# Shaping a nanobody against a bacterial repressor

The nanobody covers a largely helical patch rich in small polar side chains, together with a nearby loop and the strand that ends the target chain. That target is a DNA-binding transcriptional repressor of flagellar, motility and chemotaxis genes from Phyllobacteriaceae, possibly just one domain of it.

Target sequence: MNAPLNHPLPLLDLDVLRTFVAIAETGSFTTAANAVFRTPSAVSMQIKKLEDILGRSVFARDARSVTLTTDGEMLLGYARRLLSINREVVSKFIIPDIVGVVRLGSPDDYGERVLHMS

Starting nanobody: QVQLQESGGGLVQPGGSLRLSCAASGDLSGAVIMGWYRQAPGHQRELVAVKTPDGRSGYTESVKGRFTISRDNARKMVYLQMNSLKPEDTAVYYCNAVLLVSADDYYSDREYWGQGTQVTVSS

Predicted complex (target, then binder):
């Protein structure tokens, strides 16, 4: 018979977290799917897999359009932090700090956010 | 049914400005996300800007600070003011409407597209 499993904690996919944030901020799977270049069904599948990994729902599954659960609101805070760290790391390697390289657009444009909402 | 018609595209020099218009007709009752997308040759259609039903605006990084989305609900119009245009902004621009439906699942929203208007930024 199998012994109890002692698994390391799973790694969350930053692409999935970016999709999750896009849905949370726009209130629409369709708009988020368009923003991340996927179909709505593919985005729905990404979220289902995320919820399976976490063992918790992050969006309400009833007849409502799109609402975060309490766990979803907590995840949103962490997802924003993780994506911010990812942007910071990538910018250290892709955008030279001290070299006069011609760059089109703002240095801030290389973030992990799909949309800048205001 | 919703129908969308874009206008205002054209040829403009780098640094110039254009204002795109999108006329919406049909049943827009309910929560609607209005958006602008663009597609350059050889590229996927990409989201440029959105206007949510609660009045928030969102922009992709490459256009933030240069483009402004606005909406006139009384006239059923959505606009994209494009300033400081670059050759990289050359594309067909599409108006999009997503009617938010609290139906059976998350992706049963109704999506409508316009026919597109060409914007060319060239010397």
């Amino acid at each position: 018979m199998n012994a109890p499993l002692n698994h390391p904690l799973p790694l969350l996919d930053l692409d999935v977290l970016r999709t999750f944030v896009a849905i949370a901020e726009t209130g629409s799977f369709t708009t988020a799917a368009n923003a991340v270049f996927r179909t709505p069904s593919a985005v729905s599948m990404q979220i289902k897999k995320l919820e399976d990994i976490l063992g918790r729902s992050v969006f309400a599954r009833d007849a409502r359009s799109v609402t975060l659960t309490t766990d979803g609101e907590m995840l949103l805070g962490y997802a924003r932090r993780l994506l911010s760290i990812n942007r910071e790391v990538v910018s250290k390697f892709i955008i030279p700090d001290i070299v006069g390289v011609v760059r089109l657009g703002s240095p801030d444009d290389y973030g992990e956010r799909v949309l800048h909402m205001s | 049914q919703v129908q969308l018609q874009e206008s205002g595209g054209g040829l403009v020099q780098p640094g110039g400005s254009l204002r795109l218009s999108c006329a919406a007709s049909g049943d827009l009752s309910g929560a609607v996300i209005m958006g602008w997308y663009r597609q350059a040759p050889g590229h996927q259609r990409e989201l440029v800007a959105v206007k949510t039903p609660d009045g928030r605006s969102g922009y992709t990084e490459s256009v933030k600070g240069r483009f402004t989305i606005s909406r006139d609900n009384a006239r059923k119009m959505v606009y994209l003011q494009m300033n400081s245009l670059k050759p990289e902004d050359t594309a067909v621009y599409y108006c999009n409407a997503v009617l938010l439906v609290s139906a059976d699942d998350y992706y049963s929203d109704r999506e409508y597209w316009g026919q597109g208007t060409q914007v060319t930024v060239s010397s």

All structures and outcomes here are model predictions, and none comes from an experiment. Residues are numbered sequentially along each chain, without an antibody scheme, and belong to the nanobody unless marked as the target's. Each mutant is compared with the parent sequence, the best design up to that point.

## 1. T52W, S102W and Y106I

What follows from installing two tryptophans and trading a tyrosine for isoleucine?

This mutant is expected to reduce affinity sharply. In the parent sequence, Y106 of CDR3 rests against target F29, R61 and V66 and hydrogen-bonds to the backbone of target A60 and R61. Isoleucine has neither ring nor hydroxyl, and tryptophan may crowd sites where T52 and S102 only graze the target. The mutant cannot be placed reliably, so both explanations are inferences.

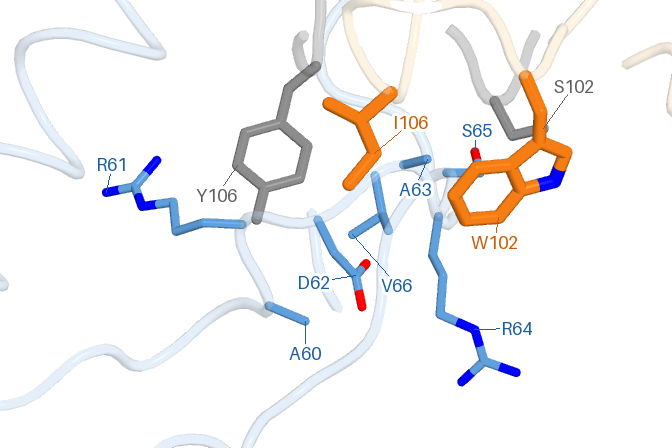
Y106I and S102W are overlaid on the parent pose near target A60 to V66, with old side chains gray, new ones orange and target residues blue. Each close-up shows one of several predicted models, with close polar atoms joined by dashes; the description keeps to bonds found in a majority of the models.

## 2. T52A, R56E and D109E

How does the design respond to a trimmed threonine, a reversed charge and a longer acid?

Predicted affinity falls steeply. R56 of CDR2 normally hydrogen-bonds to the backbone of target E25 and lies against target M117 and S118, while D109 bonds to target S28 and T30. Glutamate cannot replace arginine as a hydrogen-bond donor, but with no dependable complex, its effect cannot be separated from the other changes.

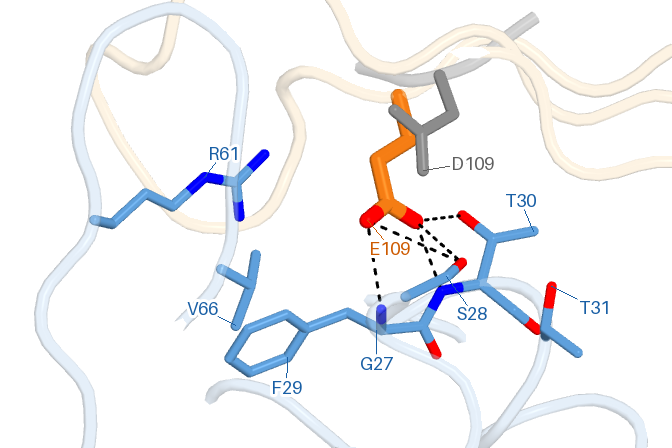
D109E is shown beside target S28, F29, T30 and T31.

## 3. S57N, Y59R and V98S

What happens when two CDR2 changes accompany a more polar residue in CDR3?

Together they are expected to reduce affinity greatly. S57 and Y59 pair backbone to backbone with target S118 and H116, and V98 contacts target T30. Other side chains could in principle keep the pairing, whereas serine gives up valine's nonpolar surface. No convincing binding mode emerges to settle the cause.

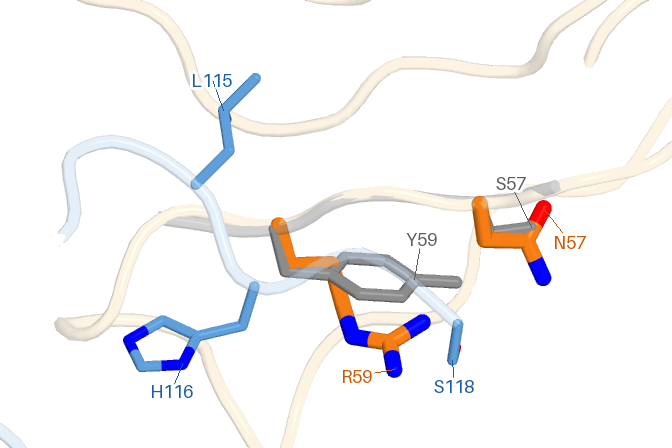
S57N and Y59R are superimposed on the parent pose by target L115, H116 and S118.

## 4. V50P and Y106G

What do proline at 50 and glycine at 106 do?

A large loss of affinity is expected. Glycine removes the ring that meets target F29, R61 and V66. Proline replaces a valine touching target M117 and, lacking a backbone NH, may disturb the nanobody's own strand. Either could explain why the mutant has no well-defined position on the target.

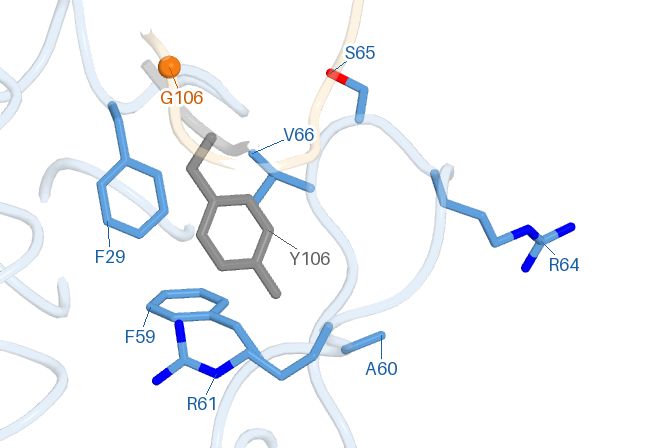
Y106G is laid onto the parent pose among target F29, R61 and V66.

## 5. Y59R, L100Q and E111H

How does arginine at 59 fare alongside glutamine at 100 and histidine at 111?

The combination is expected to reduce affinity severely. In the parent sequence, L100 only skims target G27, S28 and S65, but E111 leans on target T30 and hydrogen-bonds to target N34. A histidine ring may miss that geometry, although the mutant's placement is uncertain and Y59R is also a suspect.

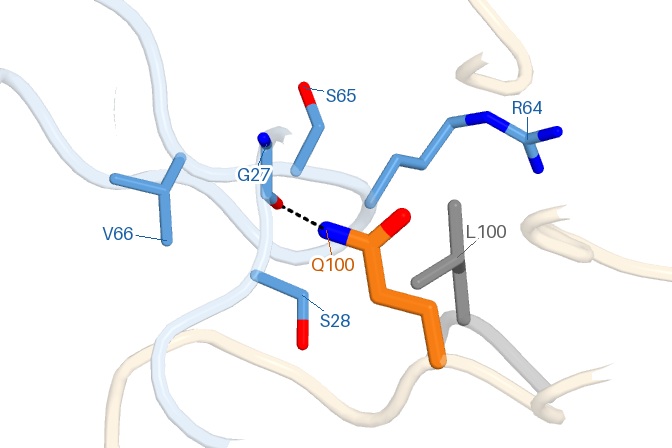
L100Q appears near target G27, S28 and S65.

## 6. G58R, Y59N and Y106R

What comes of replacing a glycine and two tyrosines with polar residues?

Modelled affinity drops far below that of the parent sequence. G58 sits close to target L115, H116 and M117, between the residues that pair with this strand, so arginine may not fit. Y106R also removes the aromatic ring beside target F29. There is no trustworthy arrangement in which to check either idea.

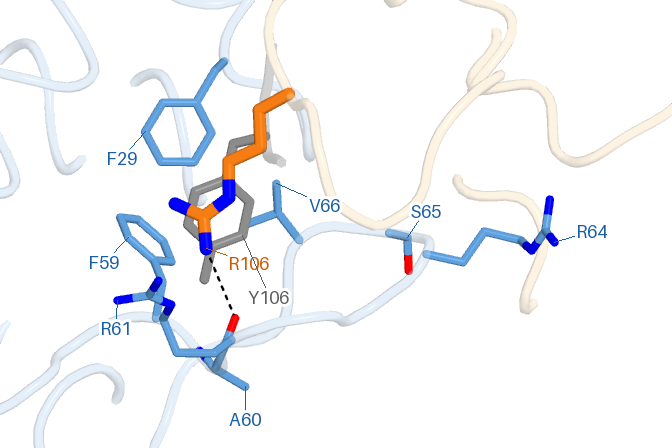
Y106R is drawn with target F29, R61 and V66.

## 7. Y59H and D109E

What is the effect of a smaller ring at 59 and a longer acid at 109?

This pair is expected to enhance affinity, and the mutant becomes the parent sequence. H59 keeps the backbone pairing with target H116. E109 retains aspartate's hydrogen bonds to target S28 and T30, now nestles against both, and also bonds to the backbone of target F29 and T30.

The extra methylene plausibly brings the carboxylate to exposed NH groups at the start of a helix, a favorable site for negative charge. Neither change is tested alone, however. The gain comes even though E61 now touches the similarly charged target D108.

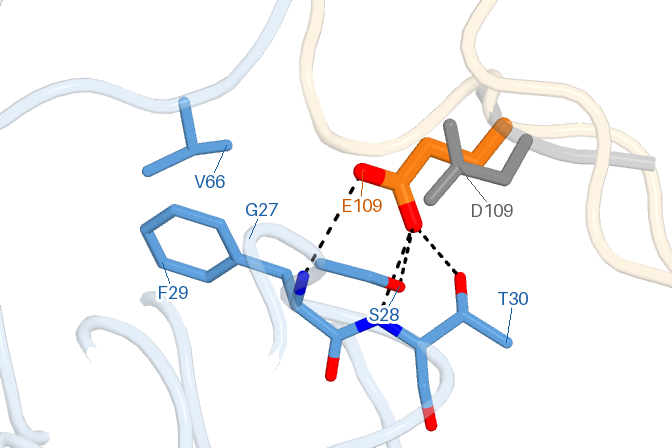
D109E is seen against target S28, F29 and T30.

## 8. A31P, Y106N and E111Q

How does a CDR1 proline combine with two amides in CDR3?

Affinity is expected to rise, and all three changes join the parent sequence. P31, like the alanine before it, has no lasting target contact. Q111 preserves the contact with target T30 and the hydrogen bond to target N34, suggesting that charge is unnecessary here.

N106 gives up tyrosine's contacts with target F29, R61 and V66 and merely brushes target P40 and S44. Meanwhile Y107 settles against target F29, the E109 backbone gains a hydrogen bond to target T30, and I33 leaves target S28. The neighboring tyrosine seems to take over the aromatic role, so losing Y106 need not be what hurt the earlier mutants.

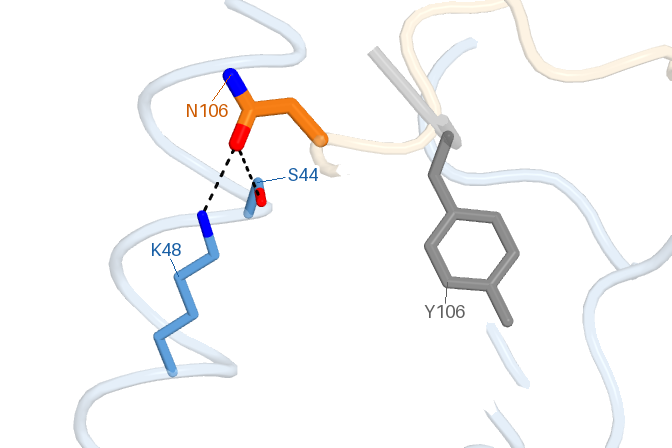
Y106N is shown near target S44 and K48, with the old binder overlaid on the new pose.

## 9. I33G and T52S

What results from shrinking a side chain in each of CDR1 and CDR2?

These changes are expected to reduce affinity and are not kept. I33 lies against target T26 and T31, contacts that glycine loses. S52 engages target T26 more closely than threonine does, and P53, R56 and L100 gain contacts. However, R56 parts from target S118, and the E109 backbone loses its bond to target T30. The gains apparently fail to cover the losses.

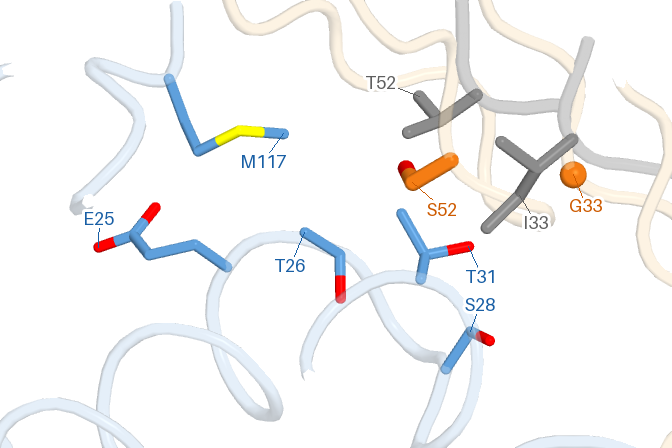
T52S and I33G are pictured with target T26, T31 and M117.

## 10. R56L and Y107R

What if arginine leaves position 56 and appears at 107?

The prediction is a major reduction in affinity. Leucine cannot reproduce the R56 side-chain bond to the backbone of target E25, and arginine probably substitutes poorly for the Y107 ring against nonpolar target F29 and V66. The complex is too uncertain to tell which matters more.

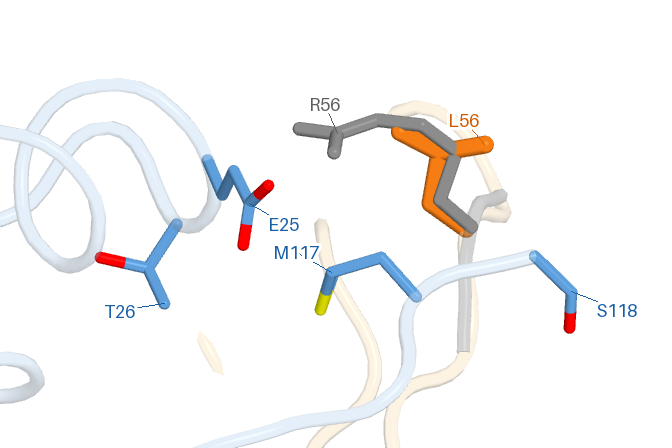
R56L is mapped onto the parent pose beside target E25, M117 and S118.

## 11. I33L and S102W

How does the design take an isomer swap at 33 and tryptophan at 102?

This mutant is expected to reduce affinity markedly. Leucine branches differently from the isoleucine fitted against target T26 and T31, and tryptophan adds bulk where serine scarcely reaches target A63. S102W also appears in mutant 1, and neither finds a reliable fit, but the contacts do not explain so large a loss.

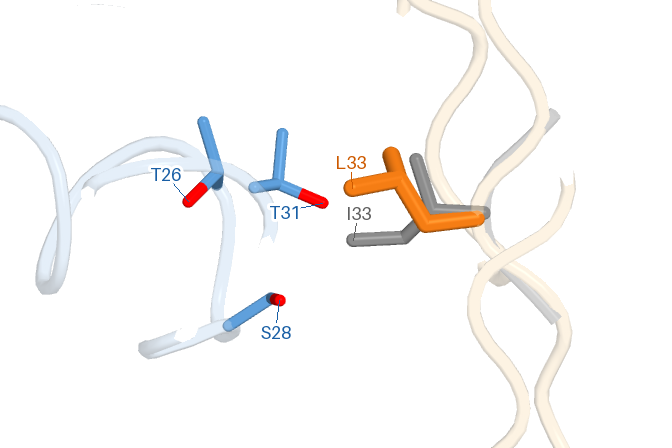
I33L is overlaid on the parent pose next to target T26, S28 and T31.

## 12. Y107H, S108D and E109I

What does rewriting three consecutive CDR3 residues do?

Much weaker binding is predicted. Isoleucine cannot make the E109 side-chain hydrogen bonds to target S28, F29 and T30. Histidine offers target F29 and V66 less nonpolar surface than tyrosine, and D108 puts a charge near target T30 and P40. Losing the glutamate is a likely contributor, though no credible complex confirms it.

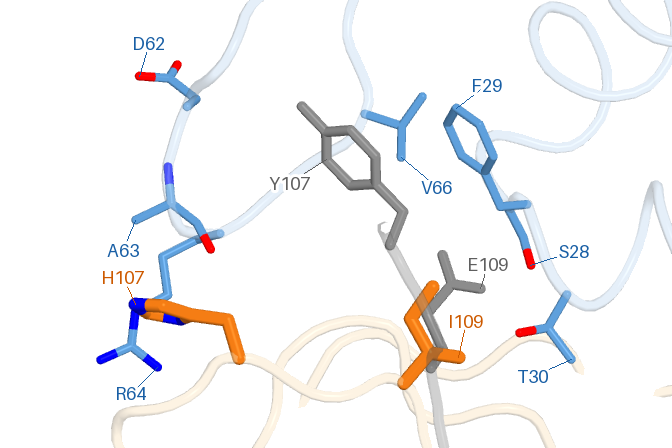
E109I and Y107H are placed on the parent pose near target S28, F29, T30 and V66.

## 13. S57L and Y107N

What happens with leucine at 57 and asparagine at 107?

The two are expected to reduce affinity substantially. L57 loses serine's backbone pairing with target S118, and N107 loses tyrosine's hold on target F29 and V66. The bond from the E109 backbone to target T30 also disappears. Even backbone bonds can evidently depend on side chains, presumably because these position the chain.

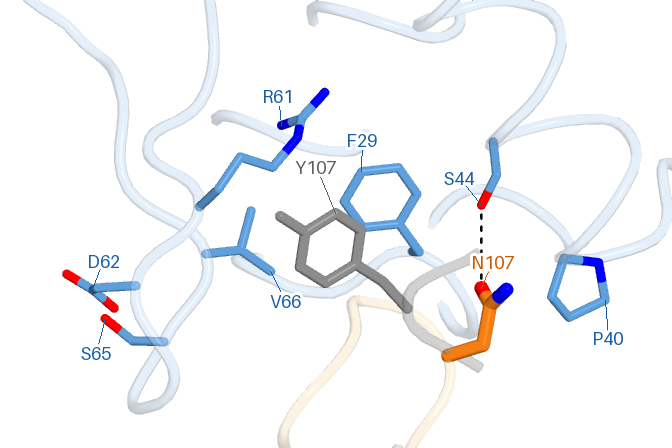
Y107N is displayed with target F29, P40, S44 and V66.

## 14. S102P and S108P

How does CDR3 respond when two serines become prolines?

Expected affinity declines sharply. S102 has only glancing contact with target A63, as does S108 with target T30 and P40, so little direct interaction is at stake. Proline may instead prevent the loop shape that presents Y107 and E109, a tentative reading given the mutant's unresolved placement.

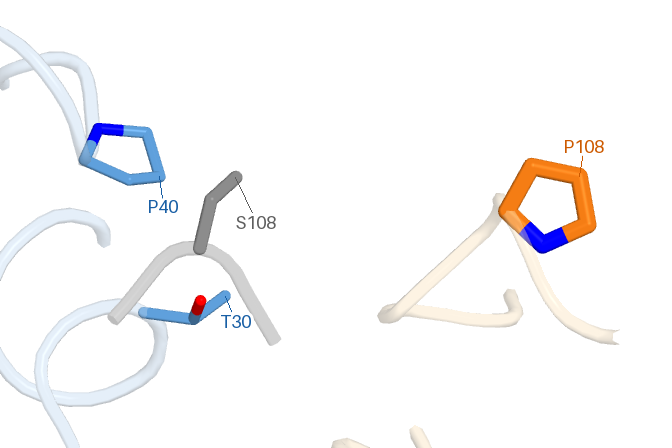
S108P is superimposed on the parent pose beside target T30 and P40.

## 15. H59V, L100R and S102R

What follows from valine at 59 and two arginines in CDR3?

Affinity is expected to stay about the same, so the parent sequence stands. V59 maintains the backbone pairing with target H116. R100 exchanges leucine's contact with target S28 for one with target S65 and a hydrogen bond to the backbone of target R64, while R102 finds no steady partner.

The nanobody shifts, adding contacts at I33, T52 and N106 but separating R56 from target S118 and breaking the E109 backbone bond to target T30. These effects seem to cancel.

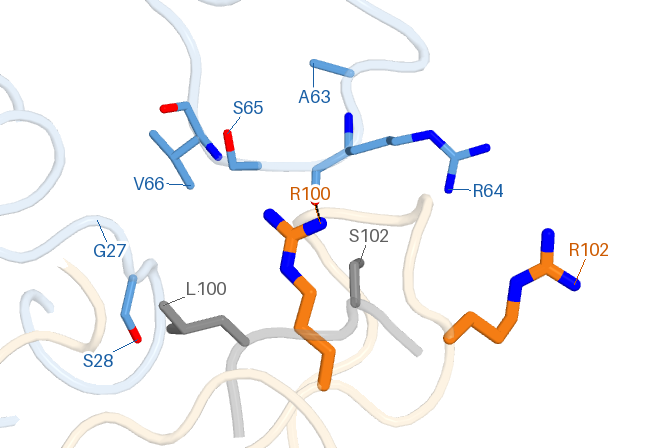
L100R and S102R are shown near target S28, A63, R64 and S65.

## What the predictions favor

Mutant 8 is the best design overall, carrying A31P, Y59H, Y106N, D109E and E111Q. It is expected to enhance affinity greatly over the start, and its interface is modelled with moderate confidence.

Final nanobody: QVQLQESGGGLVQPGGSLRLSCAASGDLSGPVIMGWYRQAPGHQRELVAVKTPDGRSGHTESVKGRFTISRDNARKMVYLQMNSLKPEDTAVYYCNAVLLVSADDNYSERQYWGQGTQVTVSS

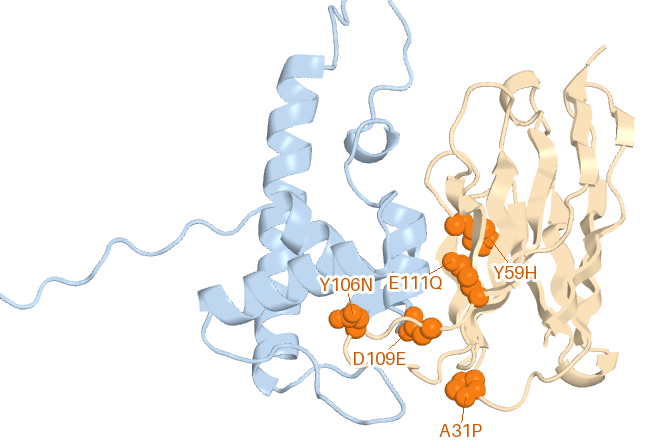
The final complex has the target in pale blue and the nanobody in pale orange, with side chains that differ from the start as orange spheres.

In CDR3, the predictions favor glutamate at 109 to reach target S28 through T30, a tyrosine against target F29 and V66 (here Y107), and glutamine or glutamate at 111 to bond with target N34. In CDR2, they favor backbone pairing with the target's last strand through 57 and 59, with serine at 57 and tyrosine, histidine or valine at 59, plus arginine at 56 for the backbone of target E25. Isoleucine at 33 covers target T26 and T31. Framework residues Y37, Q44, E46 and L47 extend the interface over target N34, A35, F37 and L115, though none is varied.

The predictions argue against stripping the side chain from 33, making 109 nonpolar, replacing R56 or Y107, putting tryptophan at 102, or placing prolines at both 102 and 108. Because every mutant combines changes, each preference at a single position remains an inference.